# Designing a minibinder against 4-hydroxyphenylacetate decarboxylase activating enzyme

Our target is 4-hydroxyphenylacetate decarboxylase activating enzyme, possibly just one domain of it.

Target sequence: MEGTIFDIKEFSIHDGPGMRVTVFMKGCPLRCIWCHNPEGLKPRAQLLYRKNLCTHCGNCLLPCGHSECRPWKRCIHACANGCLAVSGQRVTEKETAEMVIQYNDFFNLSQGGVTISGGEPLLQADFVCALAKRLGGMHKAIQTSGYAEEETYQKVTDHFDLIMQDIKLADPEMHRKYAGVDNELILRNIAYLKRSGKQFVFRVPLIPGITDTDENLIQISKIAGDNPVELLKYNPLAGAKYDMLGMRFSLGEVRNREERFERFFRNAVLVE

Starting minibinder: MRKLTKEELERQLELVRRVGERRARKNPARREYFEKLFDNLERKARENVKDWEEVARLIFEFVRKMDAR

Predicted starting complex, target first:
């Protein structure tokens, strides 16, 4: 079974309990304007260009015989300054599991494991399920928006020990405006998750003026109830990857709101 | 298992070294700092080759410092 990933981060301490390896899946149906993983938006491989390293020498435009360079109409290997790279790699679940399993002893001692994240892992449900089966008894977490058909959500989450479910905006019009899709599927999958008996945590981004409003947090608190919530502060450095992809990051340097956000929730912790 | 053999320790340190190297390639400006952090981890870990809990704690501290700005 093949899938497309854009990164594997070993020894991650911010992507679930303990020390983890995080696998970043390519492709996402959402277009959150605050996304800090823009490589995950498109499902296919993309050329990265580090313009600040480019001397405009033209060497990458000279003909080369490398078959992997054909899609880019330039040689990705010719640059002496390392201006060009490809984001997106096709892998099998066997190859991916082999990369991850070598860290298992450390993860067991730290109560860690593997986290599947990205873009939206649910877009590659068959690969994610096959990978989860190969990981066996390792602790497995998935970070997801929950934007999928109910059958897909249920099938994939059955393979995971911890579901890290985002709740971004309660209002469907605001969700469409700032995240690119409405939240009906997400809310149905959250309702399923709450009755499923599975272990989960809600993740709530605190994006200034958008998701961190009193109105939104009050409504999200009603959705969350007594269930555990992680509140995620906005990282203004999210824009760095946008330039390499030729994209514009609209939020930039907005400042985090001064607030005790935990006050809106029955069971929340702030994560920096 | 609570006790760590010297061979197990060296295997784990090699994995951690590779992680540090990959992160240094993504952030070359911090390479010398990461190398010093790893040298310190390696020394402390070899002095404390008693159990997995102690080595895991040292590795967690190393990662935290490496990911700090």
């Amino acid at each position: 079974m093949e899938g497309t990933i854009f990164d594997i981060k070993e020894f991650s301490i911010h992507d679930g309990p303990g020390m983890r390896v995080t696998v970043f899946m390519k492709g996402c149906p959402l277009r959150c304007i605050w996304c800090h993983n823009p490589e995950g938006l498109k499902p296919r491989a993309q050329l990265l260009y580090r313009k600040n390293l480019c001397t405009h020498c033209g060497n990458c435009l000279l003909p080369c015989g490398h078959s992997e360079c054909r899609p880019w109409k330039r040689c990705i290997h010719a640059c002496a300054n390392g201006c060009l790279a490809v984001s997106g790699q096709r892998v099998t679940e066997k190859e991916t599991a082999e990369m991850v399993i070598q860290y298992n002893d450390f993860f067991n001692l730290s109560q860690g494991g593997v986290t599947i994240s990205g873009g939206e892992p649910l877009l590659q449900a068959d690969f994610v399920c096959a990978l989860a089966k190969r990981l066996g008894g390792m602790h497995k977490a998935i970070q997801t928006s929950g934007y999928a058909e109910e059958e897909t959500y249920q099938k994939v989450t059955d393979h995971f020990d911890l579901i890290m479910q985002d709740i971004k905006l309660a209002d469907p019009e605001m969700h469409r405006k700032y995240a690119g899709v409405d939240n009906e599927l997400i809310l149905r999958n959250i309702a399923y998750l709450k009755r499923s008996g599975k272990q989960f945590v809600f993740r709530v981004p605190l994006i200034p003026g958008i998701t961190d409003t009193d109105e939104n947090l009050i409504q999200i608190s009603k959705i969350a109830g007594d269930n555990p919530v992680e509140l995620l502060k906005y990282n203004p450095l999210a824009g760095a990857k946008y330039d390499m992809l030729g994209m514009r990051f609209s939020l930039g340097e907005v400042r985090n709101r001064e607030e005790r956000f935990e006050r809106f929730f029955r069971n929340a912790v702030l994560v920096e | 298992m609570r006790k760590l053999t010297k061979e197990e320790l060296e295997r784990q340190l090699e994995l951690v070294r590779r992680v540090g190297e990959r992160r240094a390639r993504k952030n070359p400006a911090r390479r010398e700092y990461f190398e010093k952090l790893f040298d310190n981890l390696e020394r402390k870990a070899r002095e404390n080759v008693k159990d997995w809990e102690e080595v895991a704690r040292l590795i967690f501290e190393f990662v935290r410092k490496m990911d700090a700005r």

Every structure and binding effect we discuss is a computer prediction, not a measurement.

## The binder's C-terminal end

We begin with Arg69Lys, and the model suggests that it leaves affinity about where it was. The binder's last residue swaps one long, positive side chain for another. Neither version settles reliably on the target, so we have no contacts to interpret. The starting design remains our template, the best design so far, on which each candidate is built.

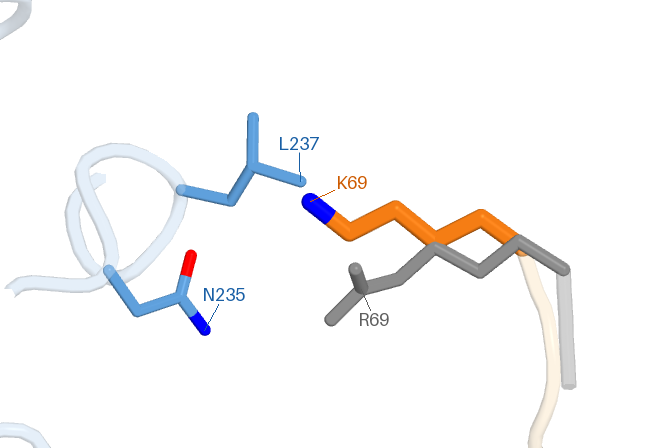
Arg69Lys with target Asn235 and Leu237, showing the old side chain in gray, the new one in orange and the target's residues in blue. In every panel, a dashed line is a polar contact in that particular model; the description keeps to bonds found in a majority of the models.

Next comes Asp67Pro, and predicted affinity is reduced. Position 67 lies near the end of the binder's helix 3, where proline removes a negative charge and a backbone hydrogen-bond donor. That may disturb the helix, but with both placements uncertain, no contact confirms it. Asp67 stays.

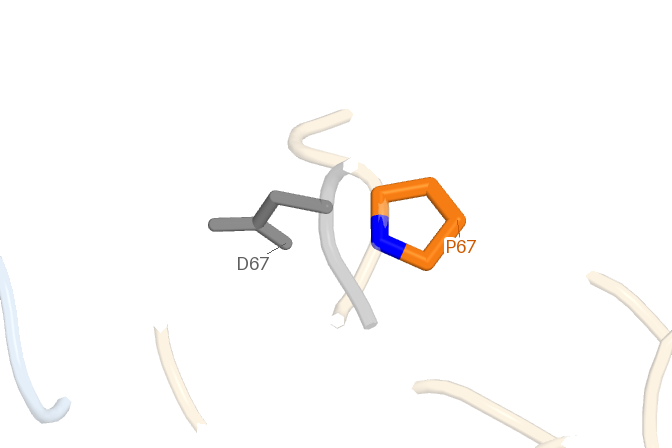
Asp67Pro, with the old binder laid onto the new pose and no target residue near enough to draw.

## Helix 1

Set Gln12Glu against the template, and its computed binding is essentially indistinguishable. The change adds a negative charge to helix 1 while keeping nearly the same shape. The binder still has no dependable position on the target, and we keep glutamine.

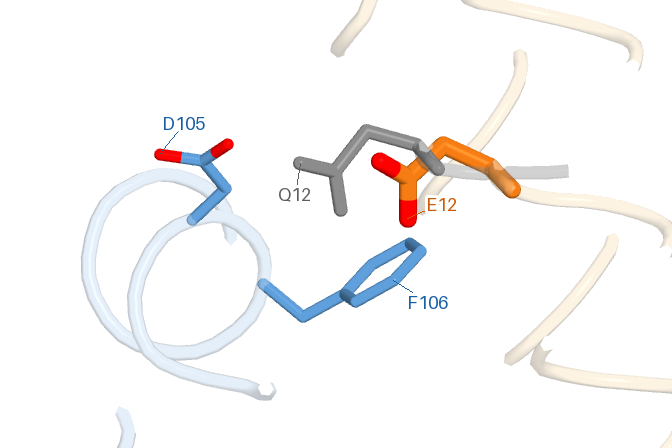
Gln12Glu with target Asp105 and Phe106.

The Arg22Gln candidate probably binds about equally, according to the model. Here we take a positive charge off the same helix. Again the docking is uncertain before and after, so we learn little about what this position needs. The template stands.

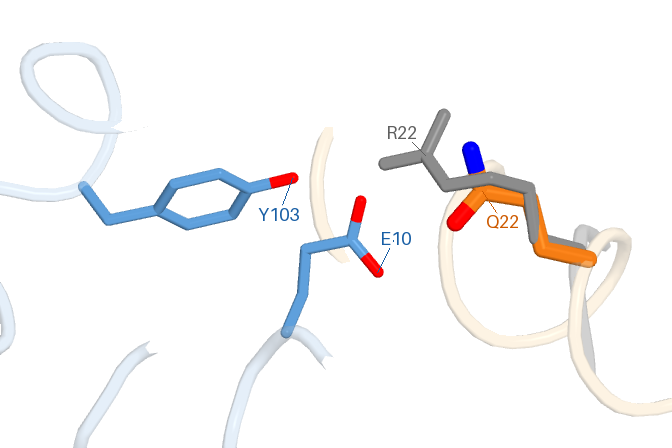
Arg22Gln with target Glu10 and Tyr103.

## The first half of helix 3

Now look at Val55Ala. The predicted call is that it does little to binding. Alanine is smaller than valine and generally more comfortable in a helix, but the model can place neither version with confidence. We keep valine.

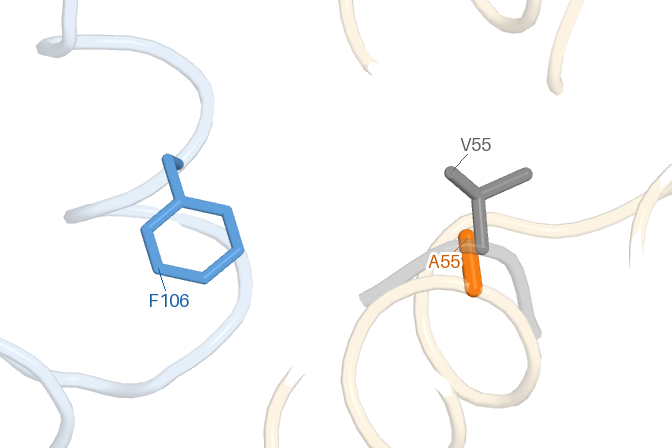
Val55Ala with target Phe106.

One turn along is Ile59Phe, and the calculation suggests that it leaves affinity roughly as before. An aromatic ring replaces a branched hydrophobic side chain, yet no clear binding arrangement emerges. Ile59 stays.

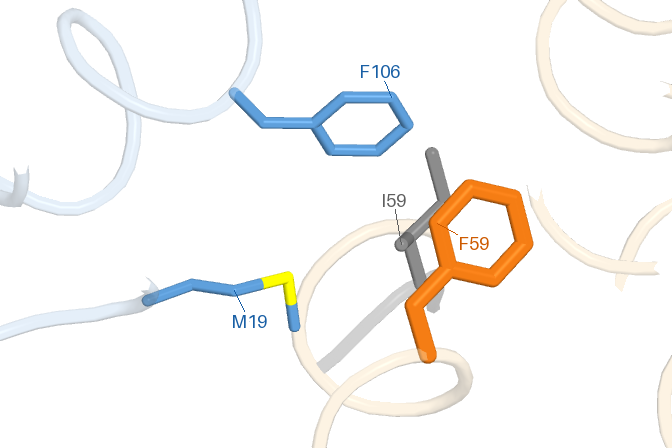
Ile59Phe with target Met19 and Phe106.

With Ala56Met, predicted affinity is greatly improved. Where the alanine version had no reliable placement, methionine now rests against target Phe106, Leu109 and Ser110. Its long, flexible, nonpolar side chain can reach a surface that a methyl group cannot, and we can infer that this gives the binder an anchor on a largely hydrophobic stretch of target helix. This candidate becomes the template.

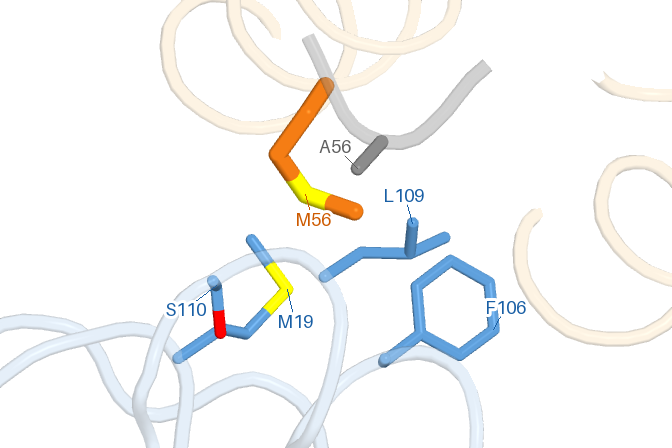
Ala56Met with target Met19, Phe106, Leu109 and Ser110.

Compare Val55Phe with that new template, and its modelled binding is far superior. Valine made no lasting contact with the target, whereas phenylalanine meets target Phe106. Reach seems a likely explanation, since the ring can span a gap that valine leaves open. Alanine would fall short too, though we saw it only in an unsettled binder.

The surroundings also shift. Binder Val19 picks up target Tyr103, and binder Arg23 leans on target Lys9. Meanwhile binder Ile59 loses target Phe106, and binder Phe60 loses target Gly18. We carry Phe55 forward with Met56.

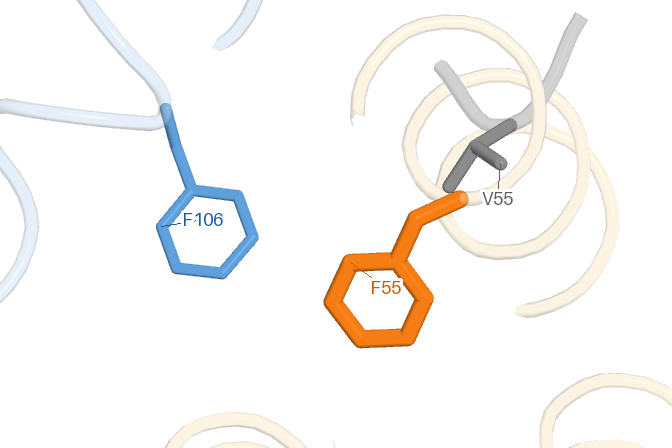
Val55Phe with target Phe106.

## The loop after helix 1 and the far end of helix 3

The Ala29Glu candidate is predicted to bind about as well as the template. In this binder loop, neither alanine nor glutamate holds a persistent contact with the target. The added charge presumably faces mostly water, and we leave it out.

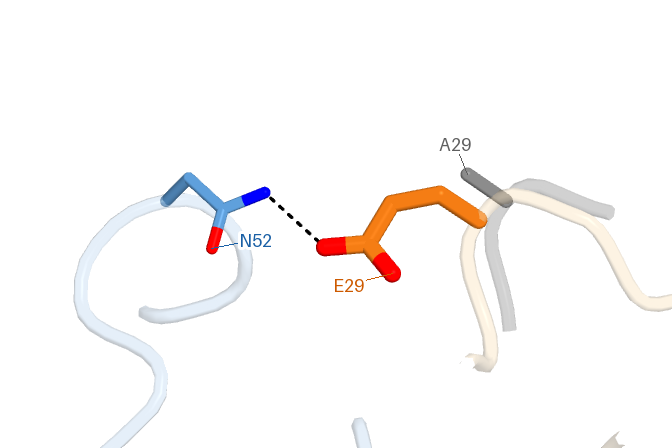
Ala29Glu with target Asn52.

Turn to Val63Ala, which the prediction says enhances binding. Valine touches target Phe11 and Ile13, and the smaller alanine still touches both. Elsewhere, binder Lys26 comes against target Asp7, binder Ile59 regains target Phe106, and binder Phe60 regains target Gly18.

A plausible reading is that trimming this side chain lets helix 3 seat more comfortably against the target's loop. Alanine's liking for helices may help as well. Ala63 joins the template.

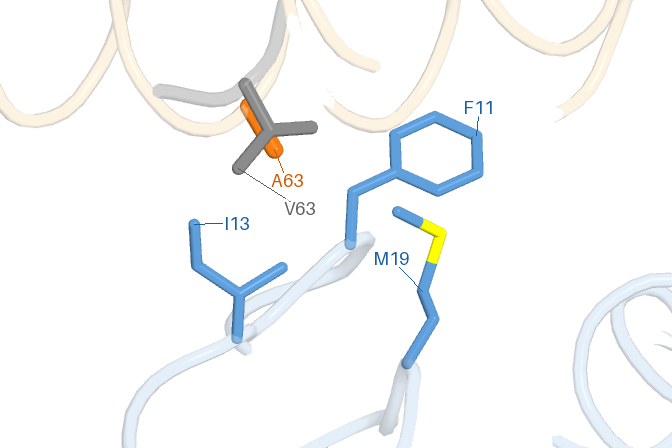
Val63Ala with target Phe11, Ile13 and Met19.

We meet Ala29Glu again, now alongside Ala63, and the model suggests that affinity stays about level. This time glutamate hydrogen-bonds to target Asn52 and lies against target Leu53, where alanine had no stable partner. The new contacts bring no clear gain, perhaps because an exposed hydrogen bond largely replaces bonds to water. We keep Ala29.

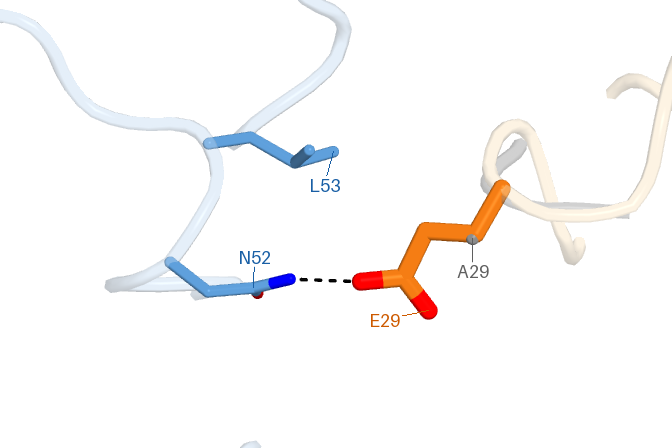
Ala29Glu with target Asn52 and Leu53.

After Arg64Glu, expected affinity is essentially unchanged. We have reversed a charge on helix 3, yet both side chains lie against target Ile13. That contact probably uses the carbon stem they share, with the charged tip mattering little. Arg64 stays.

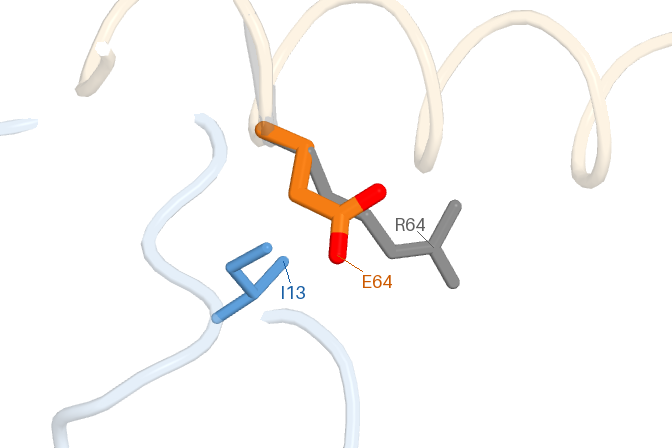
Arg64Glu with target Ile13.

## The middle of helix 3

Put Ile59Arg beside the template, and its computed binding is far inferior. Isoleucine nestles among target Phe11, Met19 and Phe106, all hydrophobic. With arginine, the model can no longer place the binder reliably. The likely problem is a charge that would have to shed water in a site offering it no partner. We retain isoleucine.

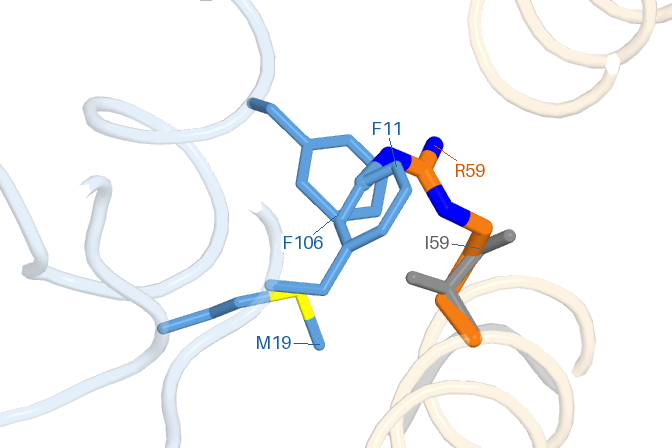
Ile59Arg with target Phe11, Met19 and Phe106.

The Met56Tyr candidate probably binds worse, by the model's estimate. In the template, methionine contacts target Phe106 and Leu109, while tyrosine meets target Met19 and Ser110 instead. Binder Phe60 also loses target Gly18 and Ser110, and binder Ala63 loses target Ile13.

So size alone seems insufficient here. Alanine appears too short, while a rigid ring with a polar tip may displace its neighbours. We keep methionine.

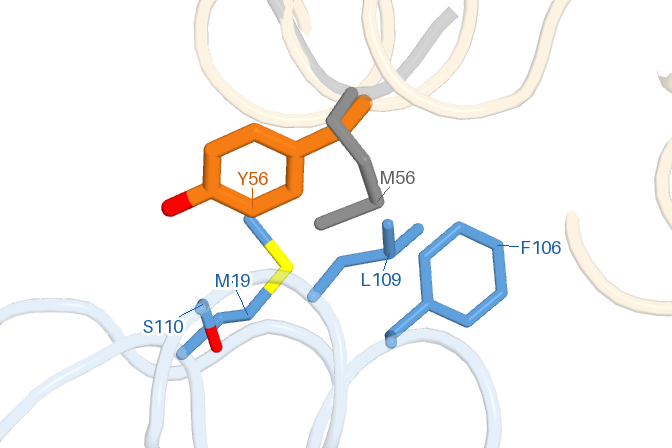
Met56Tyr with target Met19, Phe106, Leu109 and Ser110.

Consider Ile59Trp, where the predicted call is sharply reduced binding. Tryptophan touches the same target residues as isoleucine, Phe11, Met19 and Phe106, so its own contacts do not explain the drop. Binder Gln12 gains a hydrogen bond to target Asp105, and binder Met56 reaches target Met19. But binder Arg2 loses its salt bridge to target Asp105, binder Lys26 leaves target Asp7, and binder Ala63 leaves target Phe11.

We might infer that the bulky ring pushes the binder out of its preferred seat. Phenylalanine was neutral here, but in a binder with no settled placement to disturb. Ile59 stays.

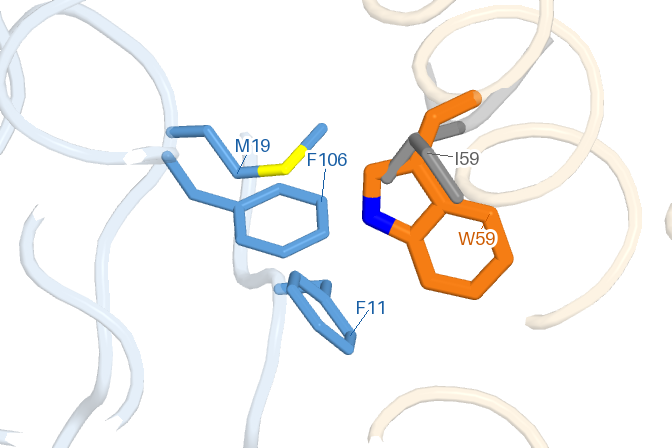
Ile59Trp with target Phe11, Met19 and Phe106.

## What this target wants

The best design overall carries Val55Phe + Ala56Met + Val63Ala. It is predicted to bind far better than the starting design, and its interface is modelled with confidence.

Final sequence: MRKLTKEELERQLELVRRVGERRARKNPARREYFEKLFDNLERKARENVKDWEEFMRLIFEFARKMDAR

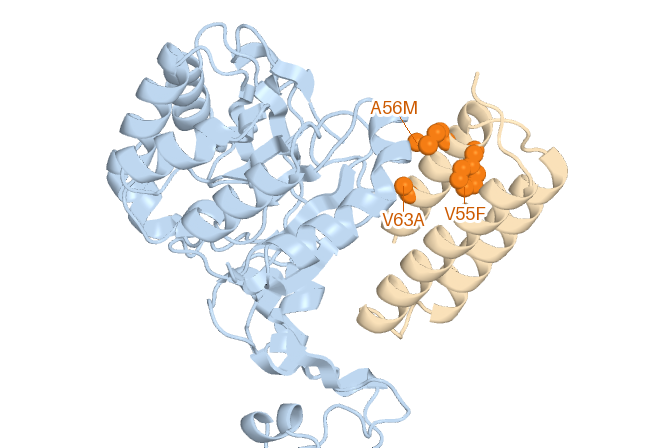
The whole final complex, with the target in pale blue, the binder in pale orange and the side chains that differ from the start as orange spheres.

The predictions favor a hydrophobic face on binder helix 3, with each side chain sized to its place. Position 55 suits an aromatic ring reaching target Phe106, and position 56 suits flexible methionine against target Phe106 and Leu109. Position 59 suits a medium-sized nonpolar residue among target Phe11, Met19 and Phe106. Position 63 does better with small alanine beside target Phe11 and Ile13.

Other modelled contacts support this core, though no candidate tests them in a well-placed binder. Binder Trp52 and Phe60 extend the hydrophobic face, and binder Leu15, Val16 and Val19 together cover target Glu10, Phe11, Gln102 and Tyr103. Around the edge, binder Arg2, Arg22, Lys26 and Asp67 form salt bridges with target Asp105, Glu10, Asp7 and Lys9, respectively.

The predictions argue against arginine or tryptophan at binder position 59, tyrosine at 56 and proline at 67, while glutamate at 29 or 64 offers no clear benefit. Above all, they favor a close, nonpolar fit across target Phe11, Met19 and Phe106.